The target is the bacterial phosphocarrier protein HPr.

Target sequence: MIRKKFVINAKYGVHLRPAVRIYEAIKDSRSKVEIKKDDNVVDARSTLGIITLNILPGDTIEIIVNGPDEQEVIERLTNLIEYQRLGEEDDN

Starting nanobody sequence: EVQLVESGGGLVQAGGSLRLSCVASGITLDEDYRAWYRQPPGNERDWVATIRDGNPREADSVKGRFTVSRDNAKNTLYLQMNSLEPEDTATYYCWDPVQNIWGQGTLVTVSS

Modelled complex:
């Protein structure tokens, strides 16, 4: 099990397009992936679930990965969230 | 309609054995992977074992005691649990990550 906290740096937080990008990064994984904000935990395979967290810029989230490929998953998510800023430059 | 149904849980003494089954309907178990997870009382759901293309993998906490297998003709995933310990007390869930479908769970209680 891997737990990692991220401070969201995307200018508009996690709305529909970033939520879809998170899902696409993990959909083929063999591990369970959850996203936690405050006391709320959602399934990262649910884009509706991700959106309901109402993640805004500057919010801290925790990503919880548990399964056989958990290290690969957390590395992909780290790149997406921290370096690609959830792909916001592709959002126009 | 896609469903996973777990069975085989119950009360067992420490050192005992149980075999859990997960029957899938509306999907085929031919070539995909399936997983077992468990949720101890008051705790998070935790990975137990996965089988992919006939290759089993078990979490370190159950390695050597639990064996995952499947029977494609019956569309069924199994978890053979041997040398059970009180710490194995949990609700056991079957998971299909491709469909993102969980079963209802089957309760295993291991008494000392």
């Amino acid at each position: 099990m891997i737990r990692k906290k991220f401070v969201i740096n995307a200018k508009y937080g996690v709305h529909l397009r970033p939520a879809v990008r998170i899902y696409e990064a993990i959909k083929d994984s063999r591990s369970k992936v959850e996203i936690k904000k405050d006391d709320n935990v959602v399934d990262a395979r649910s884009t509706l679930g991700i959106i309901t967290l109402n993640i805004l810029p500057g919010d801290t989230i925790e990503i919880i990965v548990n399964g056989p490929d958990e290290q690969e998953v957390i590395e992909r998510l780290t790149n997406l969230i921290e370096y690609q800023r959830l792909g916001e430059e592709d959002d126009n | 309609e896609v469903q996973l149904v777990e069975s085989g849980g119950g009360l067992v003494q420490a050192g005992g054995s149980l075999r859990l089954s997960c029957v899938a309907s509306g999907i085929t178990l031919d070539e995909d992977y399936r997983a077992w997870y468990r949720q101890p009382p008051g705790n998070e759901r935790d990975w137990v074992a996965t089988i992919r293309d006939g290759n089993p993998r078990e979490a370190d906490s159950v390695k050597g005691r639990f064996t995952v297998s499947r029977d494609n003709a019956k569309n069924t995933l199994y978890l053979q649990m041997n040398s059970l310990e009180p710490e194995d007390t949990a609700t056991y869930y079957c998971w299909d990550p491709v469909q993102n479908i969980w079963g209802q769970g089957t309760l295993v209680t291991v008494s000392s």

All structures and binding effects described here are computed, and it would take experiments to confirm them.

## Round 1: Asn100→Leu

Asn100, in the binder's CDR3 loop (numbered sequentially, not by an antibody scheme), hydrogen-bonds to the target's Asp43 and rests against its Arg45. Swapping it for leucine is a predicted loss for binding.

The variant has no reliably modelled position on HPr. Leucine is similar in size but its side chain cannot hydrogen-bond, which probably suits these charged neighbours poorly. The starting sequence remains the working design.

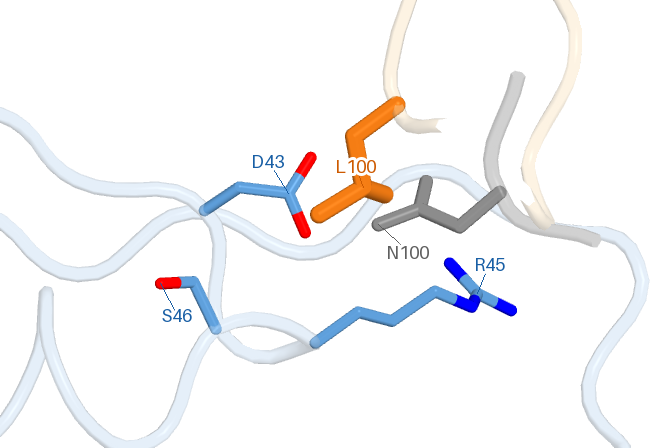
Asn100→Leu, with the old side chain in gray, the new one in orange, and target residues Asp43, Arg45 and Ser46 in blue. Here and below, any dashes link polar atoms that lie close in one sampled model; the text goes by what most predictions agree on, which may be fewer bonds.

## Round 2: Tyr33→Pro

In the binder's CDR1, Tyr33 hydrogen-bonds to the backbone of target Ser29 and leans on target Arg30. There is reason to expect that proline here makes binding much weaker.

No dependable complex emerges. Proline cannot offer that hydrogen bond and also restricts the backbone, so it may distort the loop.

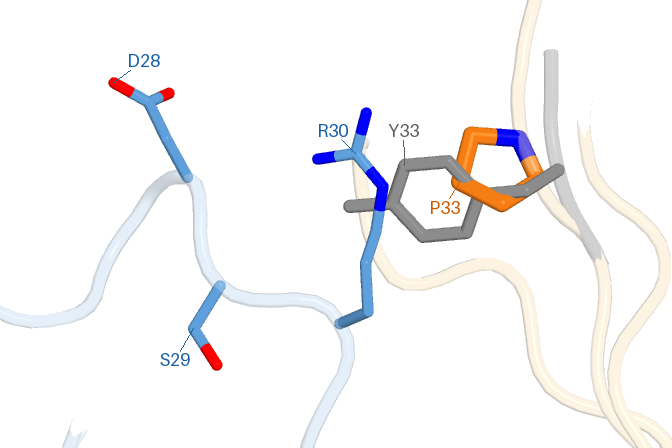
Tyr33→Pro, overlaid on the earlier design's pose, near target Asp28, Ser29 and Arg30.

## Round 3: Asn100→Asp

Binder Asn100, which contacts target Asp43 and Arg45, now becomes aspartate. Engineered into the working design, this substitution is predicted to loosen binding sharply.

The binder's placement becomes uncertain. The side chain keeps nearly the same shape, so the likely trouble is that a hydrogen-bond donor turns into a negative charge beside the target's negative Asp43.

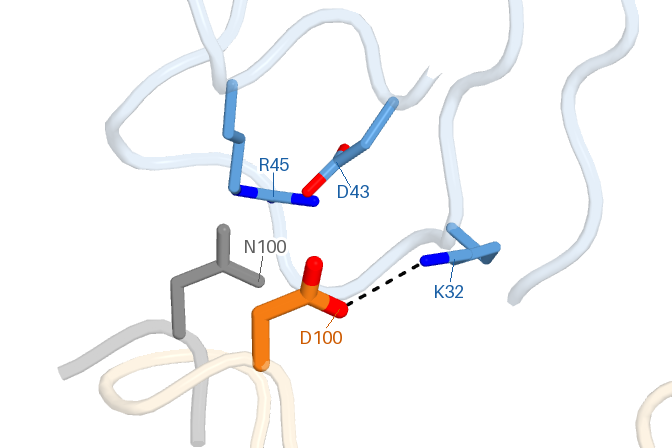
Asn100→Asp beside target Lys32, Asp43 and Arg45.

## Round 4: Thr50→Ile

Thr50, in the binder's CDR2, only grazes target Pro68. The Thr50→Ile form is predicted to grip the target less tightly.

A more hydrophobic side chain might seem a good neighbour for proline, but there is no trustworthy model of this complex, and the contacts do not explain the loss.

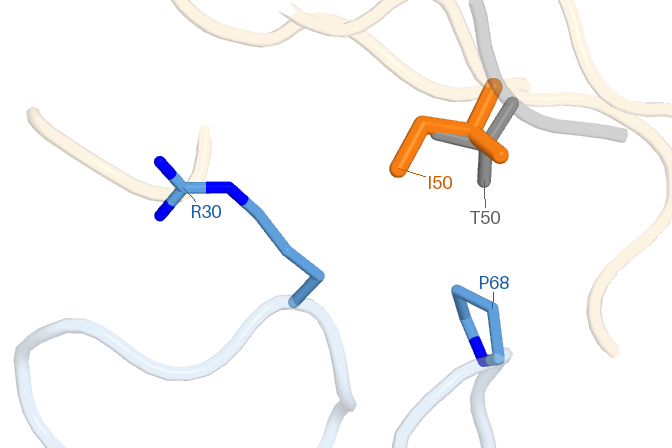
Thr50→Ile with target Arg30 and Pro68.

## Round 5: Arg57→Met and Asn100→Glu

The binder's Arg57, in CDR2, lies against target Pro68 and hydrogen-bonds to its backbone, while Asn100 bonds to target Asp43. Changing them to methionine and glutamate is a large computed loss for binding.

No clear binding geometry results. Methionine gives up a hydrogen-bond donor and glutamate brings negative charge toward Asp43, so either or both could be responsible.

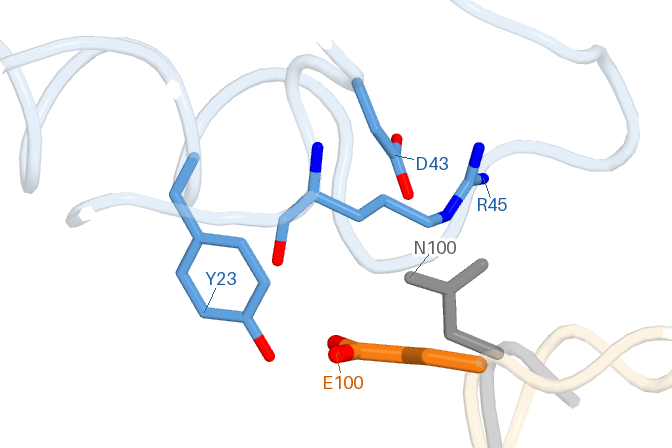
Asn100→Glu, superimposed on the earlier design's pose, with target Tyr23, Asp43 and Arg45.

## Round 6: Thr50→Ala and Pro97→Tyr

Both binder residues make only glancing contact, Thr50 with target Pro68 and CDR3's Pro97 with target Ser29 and Arg45. Alanine and tyrosine in their places can be expected to make binding weaker.

The variant cannot be placed with confidence. Losing proline might relax CDR3, but the effects of the two substitutions cannot be separated.

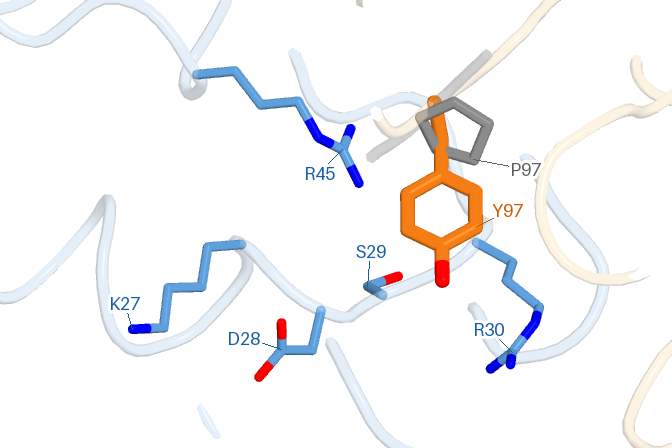
Pro97→Tyr near target Lys27, Asp28, Ser29, Arg30 and Arg45.

## Round 7: Trp95→Tyr

Trp95, in the binder's CDR3, lies across target Ser31, Lys32 and Arg45. Built into the working design, Trp95→Tyr greatly loosens predicted binding.

The modelled complex is too uncertain to show why. Keeping an aromatic ring is apparently not enough, and tyrosine's shape or hydroxyl group may be a poor fit here.

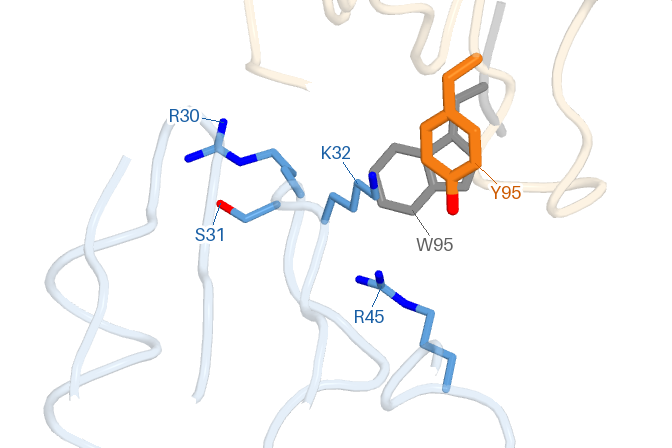
Trp95→Tyr among target Arg30, Ser31, Lys32 and Arg45.

## Round 8: Thr50→Trp and Arg57→Trp

Binder Thr50 skims target Pro68, while binder Arg57 touches the same proline and bonds to its backbone. The form with tryptophan at both positions is predicted to grip the target more tightly.

Trp50 now sits against target Arg30, Ser31 and Pro68, and Trp57 against Arg30 and Pro68. Broad indole rings pair well with proline rings and arginine side chains, which may outweigh the lost hydrogen bond. Removing a positive charge near Arg30 could also help. This round cannot divide the credit, and both substitutions enter the working design.

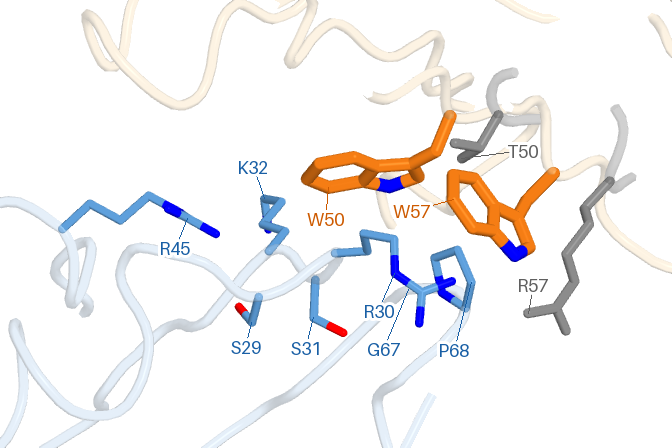
Thr50→Trp and Arg57→Trp with target residues including Arg30, Ser31 and Pro68.

## Round 9: Arg52→Pro

In the updated binder, CDR2's Arg52 hydrogen-bonds to the backbone of target Asp28, though it also lies near the positive charge of target Arg30. Arg52→Pro is a major predicted loss for binding.

No convincing bound arrangement appears. Any relief from charge repulsion is probably outweighed by the missing hydrogen bond or by the strain proline puts on the loop.

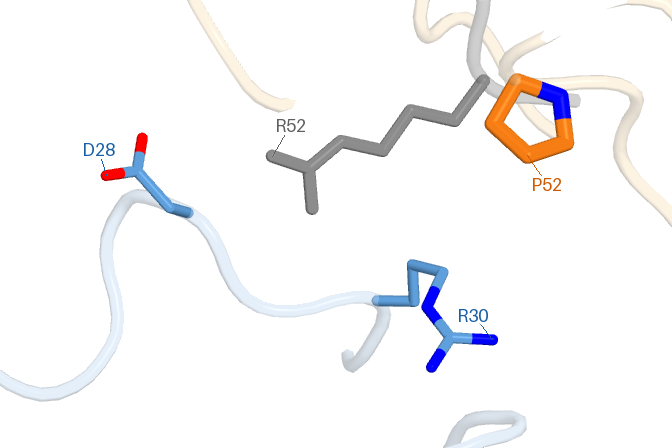
Arg52→Pro, laid over the earlier design's pose, beside target Asp28 and Arg30.

## Round 10: Tyr33→Arg and Asn100→Asp

Binder Tyr33 now just brushes target Asp28, while Asn100 still bonds to target Asp43 and touches target Arg45. There is reason to expect that arginine at 33 with aspartate at 100 makes binding weaker.

Much of the new interface looks attractive. Arg33 forms a salt bridge with target Asp28 and bonds to the backbone of target Lys27, and Asp100 forms a salt bridge with target Lys32. Binder Tyr37 and the backbone of binder Arg45 gain contacts with target Asn66.

However, Asp100 presses against the like-charged Asp43, and binder Trp95 loses touch with target Arg45. These costs may exceed the gains, especially as exposed salt bridges often add little. Neither substitution is kept.

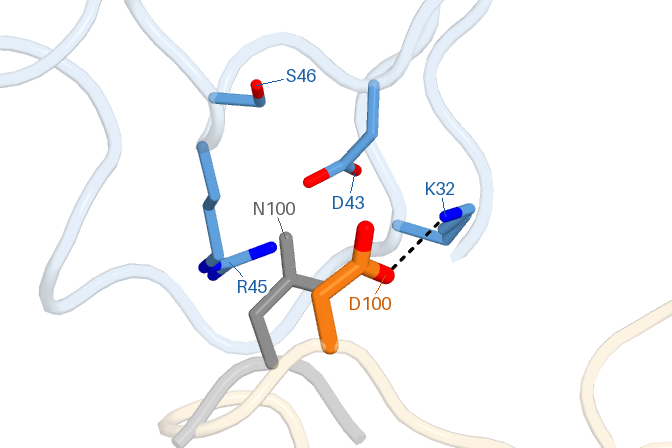
Asn100→Asp with target Lys32, Asp43, Arg45 and Ser46.

## Round 11: Trp95→Leu

Binder Trp95 still spans target Ser31, Lys32 and Arg45. Introduced into the working design, Trp95→Leu tightens modelled binding.

Leucine keeps only the Lys32 contact, but its surroundings adjust. Binder Tyr37 settles against target Asn66, and the backbone of binder Arg45 hydrogen-bonds to that residue. Binder Asn100 switches its hydrogen bond from target Asp43 to Lys32.

A compact aliphatic side chain may let the binder seat better than either aromatic does, although tyrosine was tried before CDR2 changed. The same Asn66 contacts appear in round 10, so they do not guarantee a gain. Leu95 is carried forward.

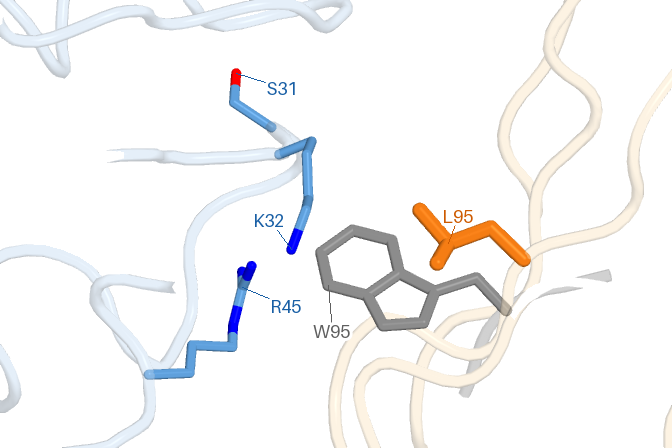
Trp95→Leu next to target Ser31, Lys32 and Arg45.

## Round 12: Trp50→Thr

Binder Trp50, which covers target Arg30, Ser31 and Pro68, returns to the original threonine. This form is expected to hold the target far less tightly.

The binder no longer has a well-defined position, even with Trp57 present. This reversal isolates Trp50 and suggests that the working design depends on its broad contact surface.

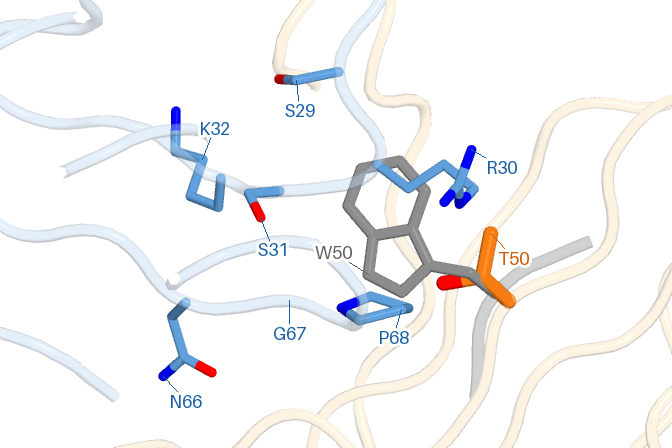
Trp50→Thr, placed on the earlier design's pose, with target residues including Arg30, Ser31 and Pro68.

## Round 13: Trp50→Phe

Phenylalanine now replaces the same binder tryptophan over target Arg30, Ser31 and Pro68. The substitution is a large predicted loss for binding.

The complex is again poorly defined. Aromatic character alone seems insufficient, perhaps because a single ring cannot span the patch that indole covers. Trp50 stays.

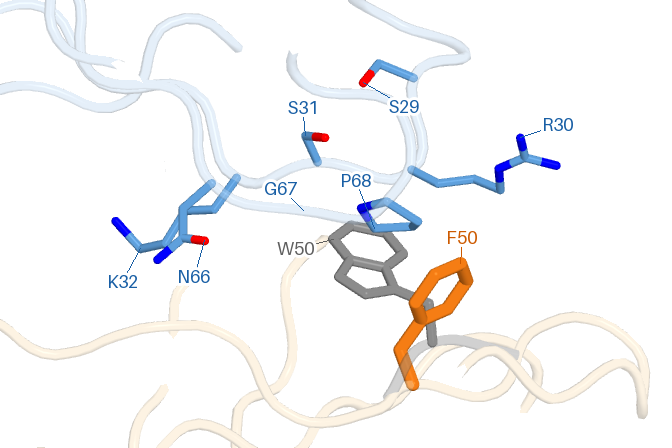
Trp50→Phe facing target Arg30, Ser31, Pro68 and their neighbours.

## Round 14: Arg52→Ile and Asn100→Phe

At this stage binder Arg52 has only faint contact with target Asp28, while Asn100 bonds to target Lys32 and rests on target Asp43. Putting isoleucine and phenylalanine in their places is expected to make binding much weaker.

There is no reliable structure to inspect. Both substitutions put hydrophobic groups beside charged target residues, a plausible cost that cannot be assigned to either alone.

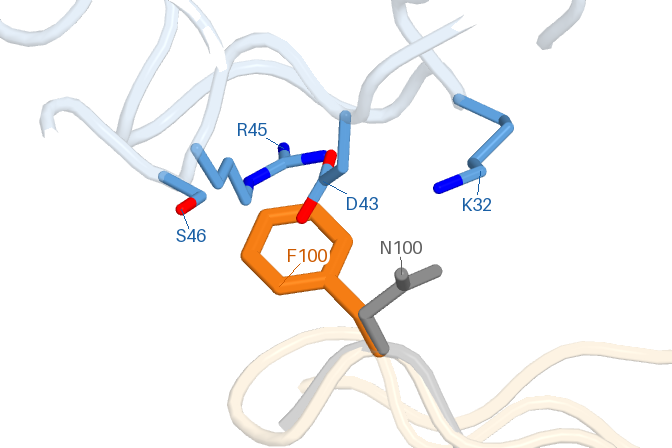
Asn100→Phe, overlaid on the earlier design's pose, near target Lys32, Asp43, Arg45 and Ser46.

## Round 15: Tyr33→Phe and Pro97→Arg

Binder Tyr33 lightly contacts target Lys27, Asp28 and Ser29, and Pro97 just reaches target Asp43 and Arg45. Engineered into the working design together, Tyr33→Phe and Pro97→Arg are predicted to loosen binding severely.

The variant finds no settled position. Arginine might repel target Arg45 or reshape CDR3, though the missing tyrosine hydroxyl could also matter.

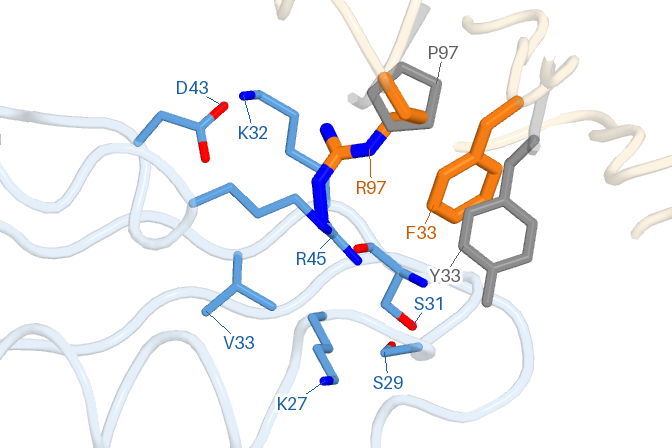
Tyr33→Phe and Pro97→Arg with target residues including Lys27, Ser29, Asp43 and Arg45.

## Round 16: Asn100→Tyr

Binder Asn100 sits against target Asp43 while bonding to target Lys32. The Asn100→Tyr form has a far weaker computed grip on the target.

Its contacts cannot be read with confidence. Tyrosine can hydrogen-bond, but its hydroxyl lies at the end of a bulky ring. Taken with the other substitutions here, this suggests a preference for a small, neutral, polar side chain.

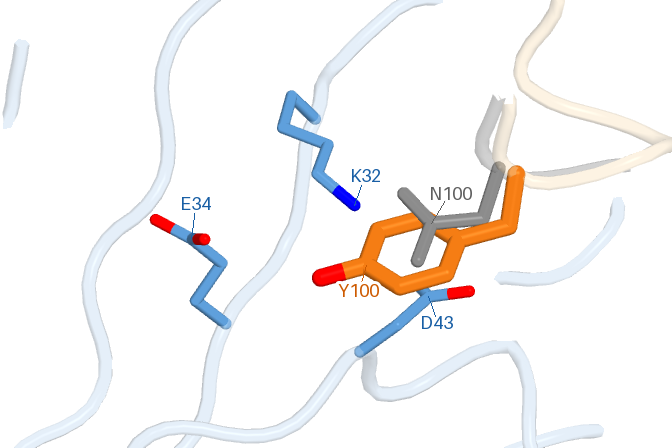
Asn100→Tyr, superimposed on the earlier design's pose, beside target Lys32, Glu34 and Asp43.

## Round 17: Pro97→Asp

Binder Pro97 makes marginal contact with target Asp43 and Arg45. Replacing it with aspartate is a heavy loss for predicted binding.

No credible complex is modelled. Aspartate could be repelled by Asp43, but every variant that replaces this proline fares worse, whatever the new charge. Its main job may be holding CDR3 in shape.

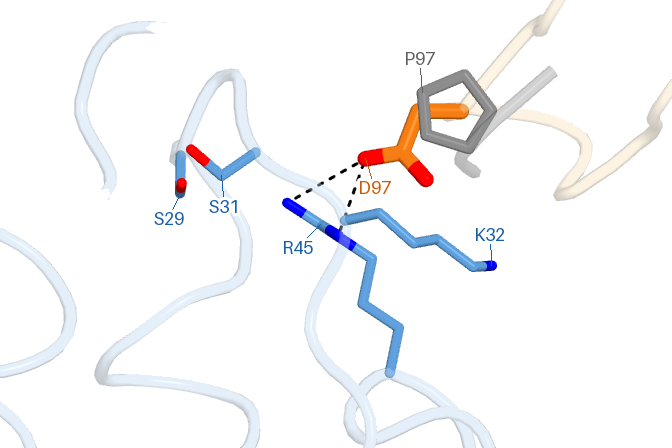
Pro97→Asp near target Ser29, Ser31, Lys32 and Arg45.

## Round 18: Tyr33→Asp

Binder Tyr33 remains in loose contact with target Lys27, Asp28 and Ser29. There is reason to expect that Tyr33→Asp makes binding much stronger.

Asp33 itself has no consistent contact with HPr. Instead, binder Arg52 gains a hydrogen bond to the backbone of target Ser29 and lies against target Arg30, despite their like charges. The smaller, negative aspartate may make room for Arg52 and soften the repulsion between the arginines, without constraining the backbone as proline would. Asp33 joins the working design.

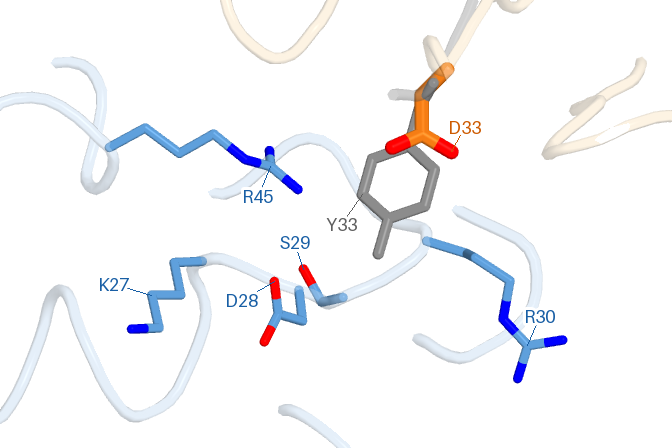
Tyr33→Asp with target Lys27, Asp28, Ser29, Arg30 and Arg45.

## What the predictions favor for HPr

The best design overall carries Tyr33→Asp, Thr50→Trp, Arg57→Trp and Trp95→Leu. It is predicted to bind far better than the starting nanobody, and its interface is modelled with confidence.

Final sequence: EVQLVESGGGLVQAGGSLRLSCVASGITLDEDDRAWYRQPPGNERDWVAWIRDGNPWEADSVKGRFTVSRDNAKNTLYLQMNSLEPEDTATYYCLDPVQNIWGQGTLVTVSS

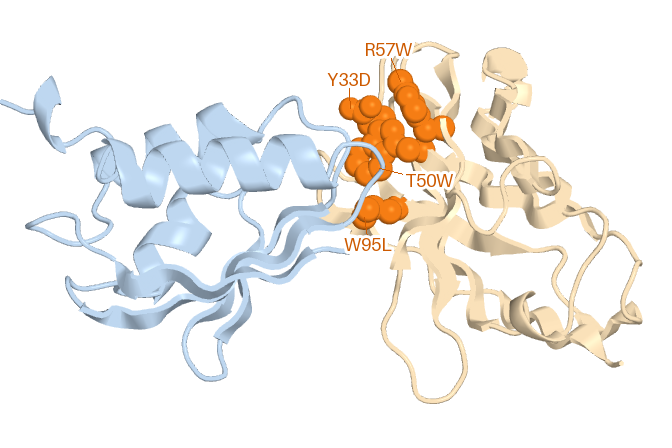
The final complex, with HPr in pale blue, the binder in pale orange and the side chains that differ from the start as orange spheres.

Much of the modelled interface rests on binder framework residues that no round changes, so alternatives there are untested. Tyr37 bonds to the backbone of target Lys32 and Asn66. Binder Asp46 and the backbones of binder Arg45 and Trp47 also bond to Asn66, while Trp47 covers the target from Asn66 to Pro68. Binder Glu44 forms a salt bridge with target Arg3, and Trp102 flanks target Lys32.

In the binder's loops, the predictions favor tryptophan at 50 to cover target Arg30, Ser31 and Pro68. Trp57 accompanies it, though its own contribution is never isolated. With those in place, they favor leucine at 95 and neutral, polar asparagine at 100, both beside target Lys32. They also favor arginine at 52 to bond with the target backbone, and aspartate at 33, which appears to help indirectly.

The predictions argue against proline at binder positions 33 and 52, anything tried at 50 that is smaller than tryptophan, tyrosine at 95, replacing Pro97, and acidic, hydrophobic or bulky side chains at 100.